Designing a minibinder against a GST C-terminal domain protein

The target was a GST C-terminal domain-containing protein from Emiliania huxleyi, possibly one domain of a larger chain. Its site was mostly helical, mixing aromatic and aliphatic side chains with several charged ones.

Target sequence: MFAQIKEDILQGVEDRGAIRPPAAINATFAQYLRVLELFVPESGFVHGRTFPTDFPTGADLAVLVALRAGFPFAQALEAAHFDVATRYPKVHALAARTAAAPTVAAYLSKSKTFYARHSSGSVL

Starting minibinder, 79 residues: HLEAVIVYIIAMILQFKISEKAAEKIIDYLAKSRGKDPKKIKKIFRRVRKDPEAVLKLSKKDLQLAYEVFDEIFKKLLQ

Predicted starting complex, target first:
Amino acid sequence: MFAQIKEDILQGVEDRGAIRPPAAINATFAQYLRVLELFVPESGFVHGRTFPTDFPTGADLAVLVALRAGFPFAQALEAAHFDVATRYPKVHALAARTAAAPTVAAYLSKSKTFYARHSSGSVL
Amino acid sequence: HLEAVIVYIIAMILQFKISEKAAEKIIDYLAKSRGKDPKKIKKIFRRVRKDPEAVLKLSKKDLQLAYEVFDEIFKKLLQ
């Protein structure tokens, strides 16, 4: 049951890599990141005043996953030269803060689904 | 709280934007397992997927319904 859900997600990631031109990925990310930039905080994490602010929670992790998880997303953004940091600085910074949190960083080092890019500053 | 729900829904739908087959199959499974109406959740999913700004027009009830399903998907993926 859970294994089937994970397999279906992984198959969707492979499908994204096989059939998605960079221009279509760019347009999709622009539509979605514009909305995220409206609600993401400049500092701390999304649930900051409601929950402990020392670590990310579900919404912060979902943003990180959307930007960095899966084979085609990180590669597609790079191939399209989509500059998230310049166009959506709050979203970029939140993802960086979330990735740097100790428990998240430990998880990322073991995950098969995260794109392990280390050639640019966006990984940090 | 609604800001966190909105961020979560948009980030999750973005992740599934390219693989509609996988996303709708998972929505059906989890909605049925929780006694929820999968048609309504899929309608919300399709609406926001097509136009992410539509999330701003959803009722609090619809946002909570979608959040419950997407939160479960995300937690299971992180295990």

The binder's first helix lay against target Tyr32, Phe39 and Ala62, while its second met target Ile5 and Ile9. Each trial mutated the best design so far, called the template, and was compared with it. All structures and binding effects were computed, and would need experiments to confirm them.

1. With Y8K, predicted binding was essentially unaffected. Tyr8, in the binder's first helix, had rested on target Gly58, Ala59 and Ala62, and lysine kept the first two contacts. Its long hydrocarbon stem probably stood in for part of the ring. The template stayed.

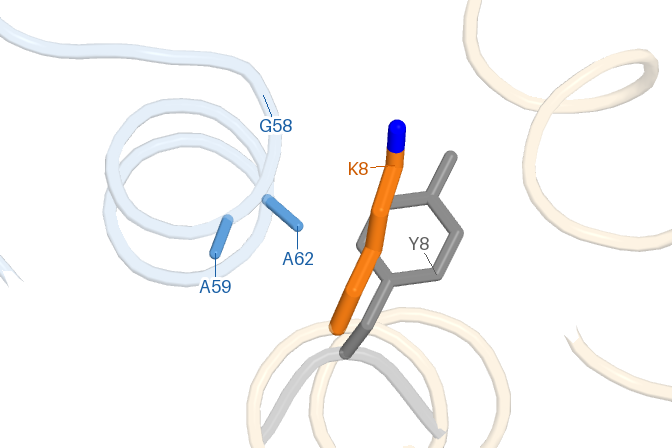
Y8K beside target Gly58, Ala59 and Ala62, with the old side chain gray, the new one orange and target residues blue. The close-ups each come from a single predicted structure, whose polar contacts are dashed; the text counts only contacts that most of the models share.

2. In terms of predicted binding, P52Y was a large step backward. Pro52, in the binder's fourth helix, had nestled against target Gln31 and Tyr32. The variant could not be placed reliably, so crowding by the much larger tyrosine was only a plausible explanation. Proline was kept.

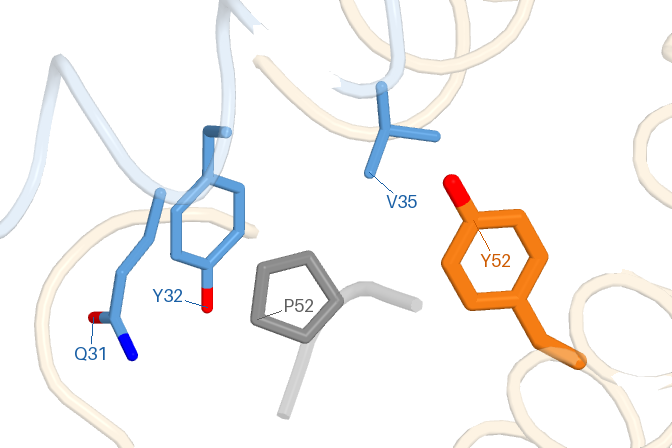
P52Y laid onto the earlier design's pose, beside target Gln31, Tyr32 and Val35.

3. The computed effect of L14E/K25E/I26F was unfavorable for binding. Binder Leu14 had met target Phe29 and Tyr32; in the second helix, Lys25 had grazed target Asp8 and Ile26 had covered target Ile5 and Ile9. No dependable complex emerged. A charge among aromatic rings, repulsion from the aspartate or excess bulk could each have been responsible, and none of the mutations was kept.

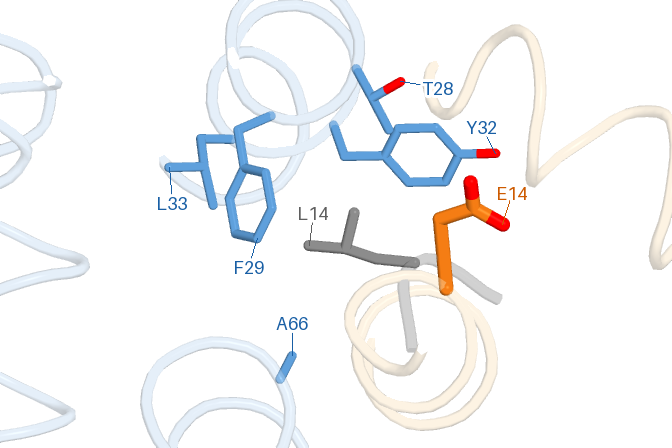
L14E laid onto the earlier design's pose, near target Phe29, Tyr32 and Ala66.

4. With H1Q/K25R/Y29M, predicted binding stayed about level. At the binder's tip, Gln1 loosened histidine's contact with target Thr50. In the second helix, Arg25 turned a glancing contact with target Asp8 into a salt bridge, and Met29 kept tyrosine's partners, target Met1 and Ile5, while adding Phe2. These contacts brought no net gain, so the template stood.

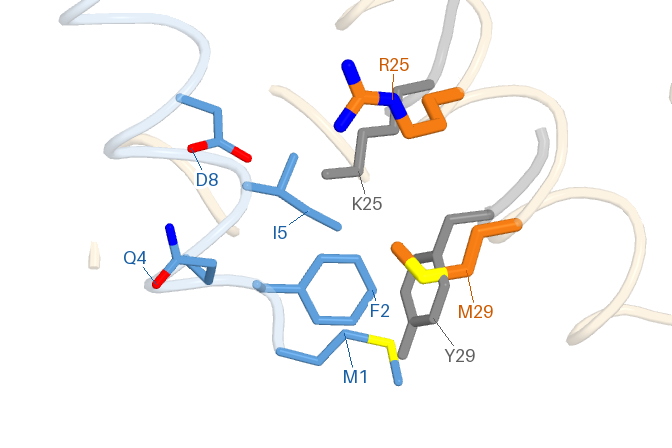
Y29M and K25R near target Met1, Phe2, Ile5 and Asp8.

5. Modeling suggested that, upon K17E/I18F/I26A, the binder gained a great deal of affinity. In the first helix, Glu17 kept lysine's contacts with target Thr28 and Tyr32 and added a hydrogen bond to the latter. Binder Phe18 extended beyond isoleucine's partners, target Arg16 and Arg20, to Gly17, Ile25 and Phe73. Binder Ala26 traded target Ile5 and Ile9 for Phe2. A broad ring plausibly suited the arginine and hydrophobic surfaces, although no mutation was isolated. This became the template.

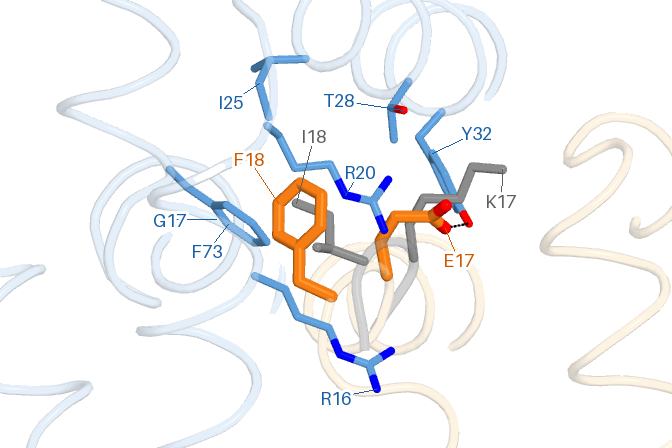
I18F and K17E among target Arg16, Arg20, Ile25, Tyr32 and Phe73.

6. The L30I variant was predicted to associate about as readily as the template. Both isomers, in the binder's second helix, touched target Phe2, suggesting that branching mattered little at this hydrophobic contact. Leucine remained.

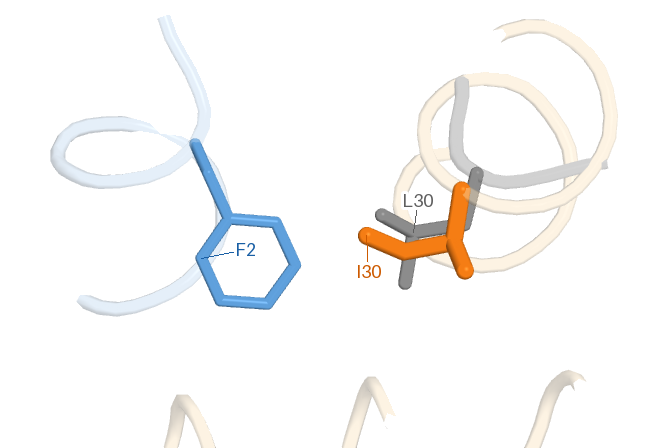
L30I beside target Phe2.

7. With L14I/F18L/R49K, predicted binding suffered severely. Binder Leu14 had contacted target Phe29, Tyr32 and Ala66, binder Phe18 had spanned target Arg16 and Phe73, and third-helix Arg49 had brushed target Tyr32. The variant's placement was uncertain, so poorer fit of the first helix could only be inferred. These chemically mild mutations were dropped.

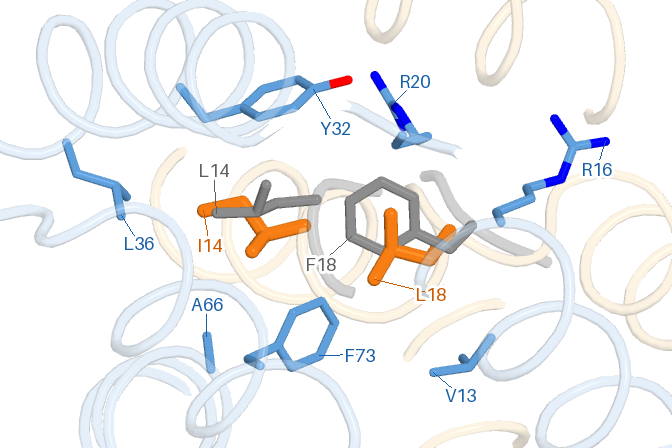
F18L and L14I near target Arg16, Tyr32, Ala66 and Phe73.

8. In terms of modeled binding, Y8F/I13N/F18L fell far behind the template and was discarded. Binder Phe8 kept tyrosine's contacts, and Asn13, like isoleucine, touched target Tyr32. The binder shifted, however, with its Leu18 leaving target Arg16 and Arg20 for Phe29 and Pro72 while retaining Phe73. A second setback involving F18L pointed to the lost ring without proving it responsible.

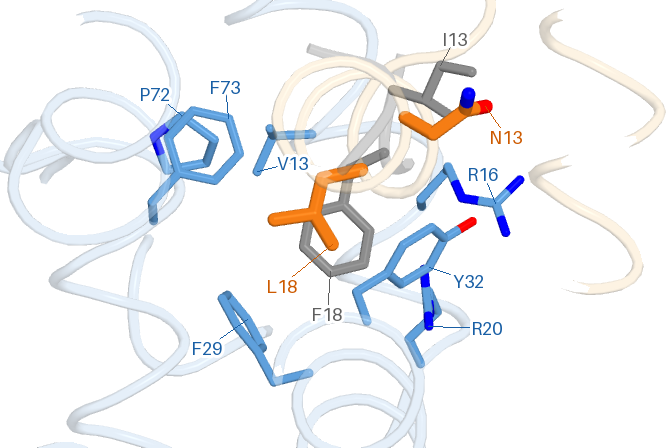
F18L and I13N near target Arg16, Phe29, Tyr32, Pro72 and Phe73.

9. The predicted effect of E3L/Y8W/Q79N was strongly unfavorable for binding. Binder Leu3 still met target Phe39, and terminal Asn79 preserved a backbone hydrogen bond to target Lys6. Binder Trp8 kept tyrosine's contacts and added a hydrogen bond to target Gly58's backbone. Elsewhere, binder Val7 lost target Phe39 and binder Leu78 lost its bond to target Tyr107, but the contacts did not clearly explain so large a decline. The template stayed.

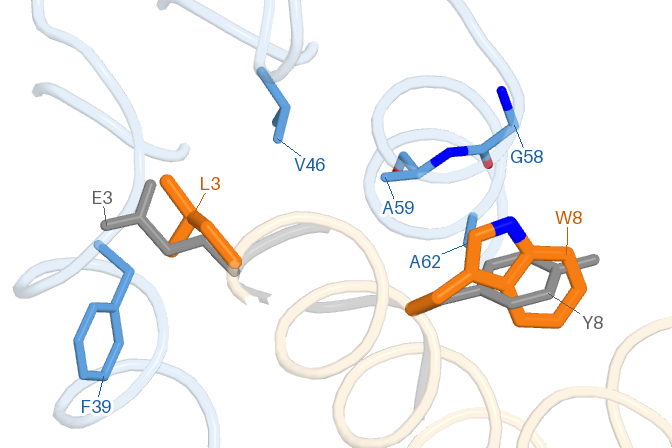
Y8W and E3L near target Phe39, Gly58, Ala59 and Ala62.

10. After S19N, computed binding stayed put. In the loop following the binder's first helix, serine had touched target Ile9 and Gly12. Asparagine exchanged target Ile9 for Arg16 and hydrogen-bonded to target Asp8's backbone, apparently an even trade. It was not carried forward.

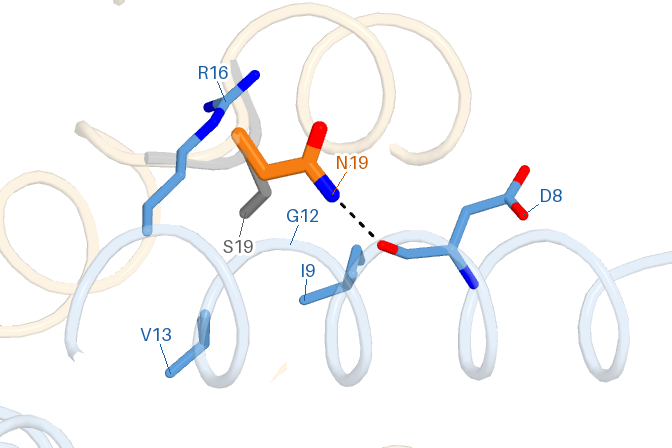
S19N beside target Asp8, Ile9, Gly12 and Arg16.

11. Modeling suggested that, upon E17T/A22V/R49P, the binder lost much of its affinity. The shorter Thr17 still touched target Tyr32 but lacked glutamate's hydrogen bond and its contact with target Thr28. Binder Val22 retained alanine's partners, target Asp8 and Ile9, while binder Pro49 met target Tyr32 more fully than arginine had. The missing bond or proline's strain on the third helix might have been costly. The template was unchanged.

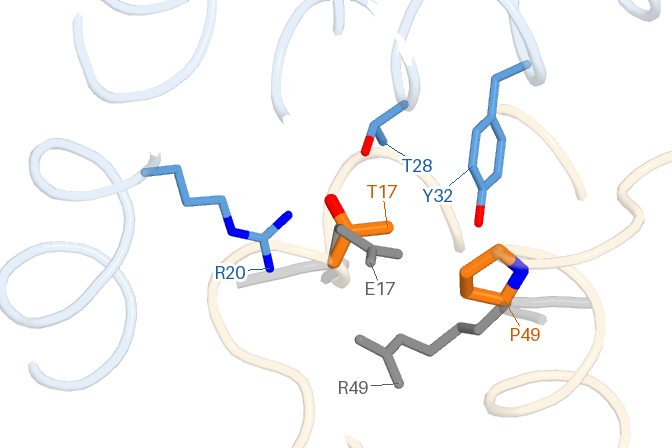
E17T and R49P near target Arg20, Thr28 and Tyr32.

12. The I13A/S19I/D71S variant was expected to associate more readily than the template, and replaced it. Binder Ala13 still reached target Tyr32 despite its smaller size. Binder Ile19 gave up target Gly12 but offered target Ile9 a more hydrophobic partner than serine. Position 71, in the fifth helix, made no consistent target contact before or after. Better hydrophobic burial was a possible cause, but the credit could not be divided.

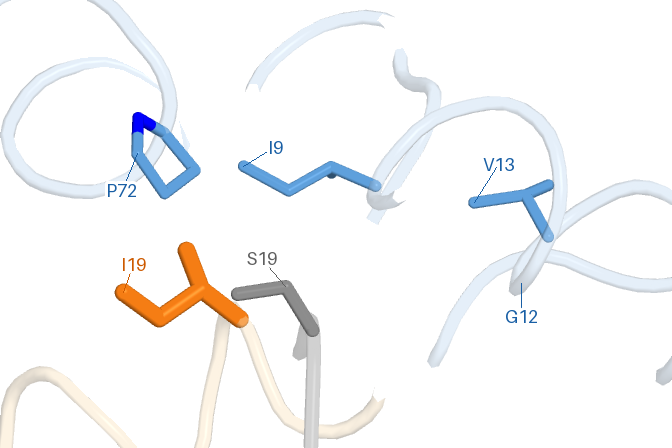
S19I near target Ile9, Gly12, Val13 and Pro72.

13. With M12F/K76E/L78N, predicted binding suffered. First-helix Phe12 lost methionine's contact with target Ala62. In the fifth helix, Glu76 engaged target Phe2 more than lysine had, but Asn78 lost the backbone hydrogen bond to target Tyr107. The losses presumably outweighed the gain, and the template stood.

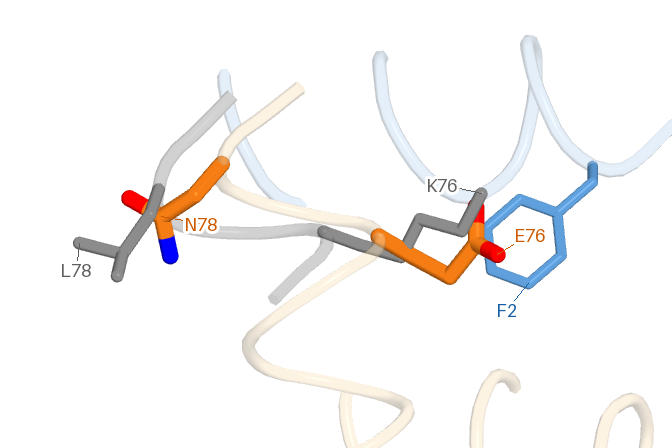
K76E and L78N with target Phe2, the old binder laid onto the new pose.

14. In terms of predicted binding, E20P was an improvement and gave a new template. At the start of the binder's second helix, glutamate had only skimmed target Arg16, whereas proline settled against it. Nearby, binder Phe18 gained target Pro72 and Ala76 and left Thr28. Proline often suits a helix's first turn, and its rigidity may have steadied the neighboring loop.

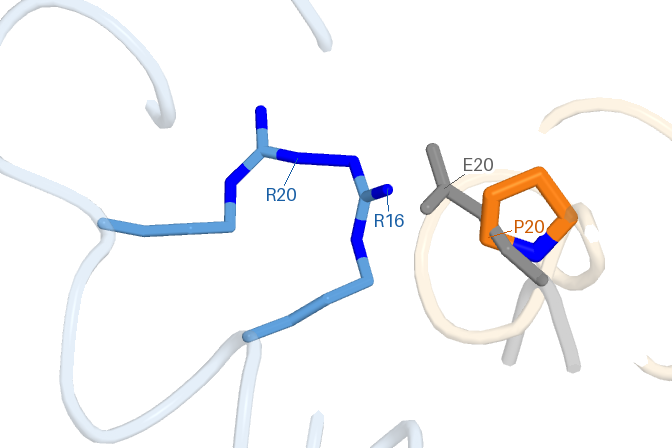
E20P near target Arg16 and Arg20.

15. The computed effect of I19V was about neutral for binding. The binder's loop isoleucine had contacted target Ile9 and Val13; valine contacted Ile9 and Gly12. Either branched hydrophobic side chain seemed adequate, and isoleucine was retained.

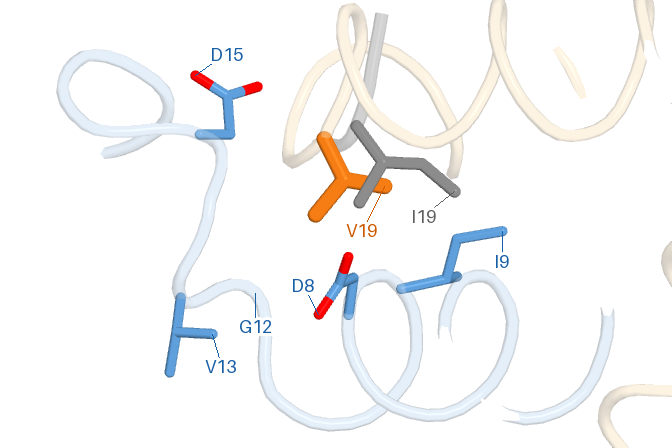
I19V beside target Ile9, Gly12 and Val13.

16. After A11I/F18G/R49L, predicted binding went sharply down. First-helix Ile11 added target Ala66 to alanine's partners, Ala62 and Val63. Binder Leu49 removed a positive charge near target Arg16 and moved a backbone hydrogen bond from target Gln31 to Tyr32. Binder Gly18 surrendered the ring's contacts with target Phe29, Pro72, Phe73 and Ala76. Uncovering that patch was a likely cause, though crowding at binder position 11 remained possible. The mutations were rejected.

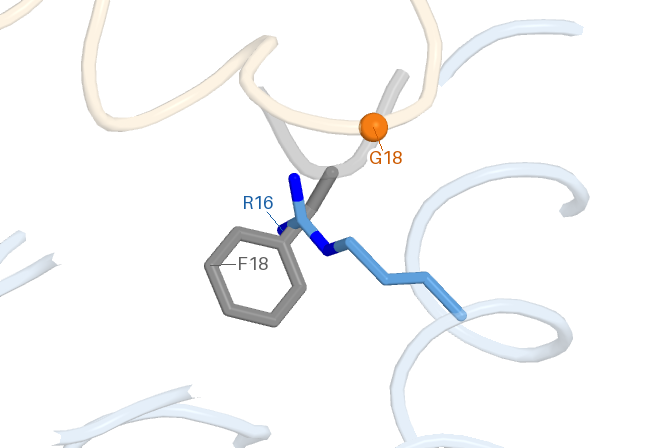
F18G near target Arg16, with the old binder laid onto the new pose.

The best design came from trial 14. It carried I13A/K17E/I18F/S19I/E20P/I26A/D71S and was predicted to bind far better than the start, with a confidently modeled interface.

Final sequence: HLEAVIVYIIAMALQFEFIPKAAEKAIDYLAKSRGKDPKKIKKIFRRVRKDPEAVLKLSKKDLQLAYEVFSEIFKKLLQ

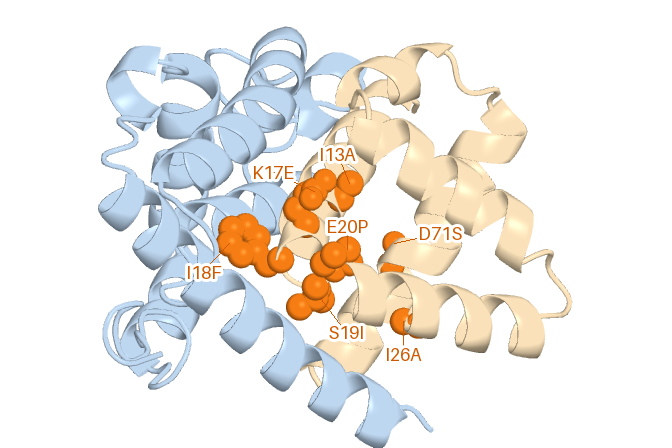
The whole final complex, with the target pale blue, the binder pale orange and side chains that differ from the start as orange spheres.

The predictions favored a largely hydrophobic first helix, with binder Val7, Ile10, Ala11 and Leu14 covering the surface around target Tyr32, Leu36 and Ala62. They also favored an aromatic ring at binder position 18, against target Phe29 and Phe73, and a side chain at 17 long enough to hydrogen-bond to target Tyr32, although neither was tested alone. Beyond that helix, the preferred binder had a branched hydrophobic residue at 19, facing target Ile9, and proline at 20, against target Arg16.

Binder positions 8 and 30 tolerated lysine and isoleucine respectively, and an extra hydrogen bond or salt bridge did not guarantee a predicted gain. The clearest thing to avoid was bulky tyrosine in place of binder Pro52. With the doubt that attends combined mutations, the predictions also disfavored shrinking the binder's Phe18, shortening its Glu17, replacing its Arg49 or putting a charge at its position 14.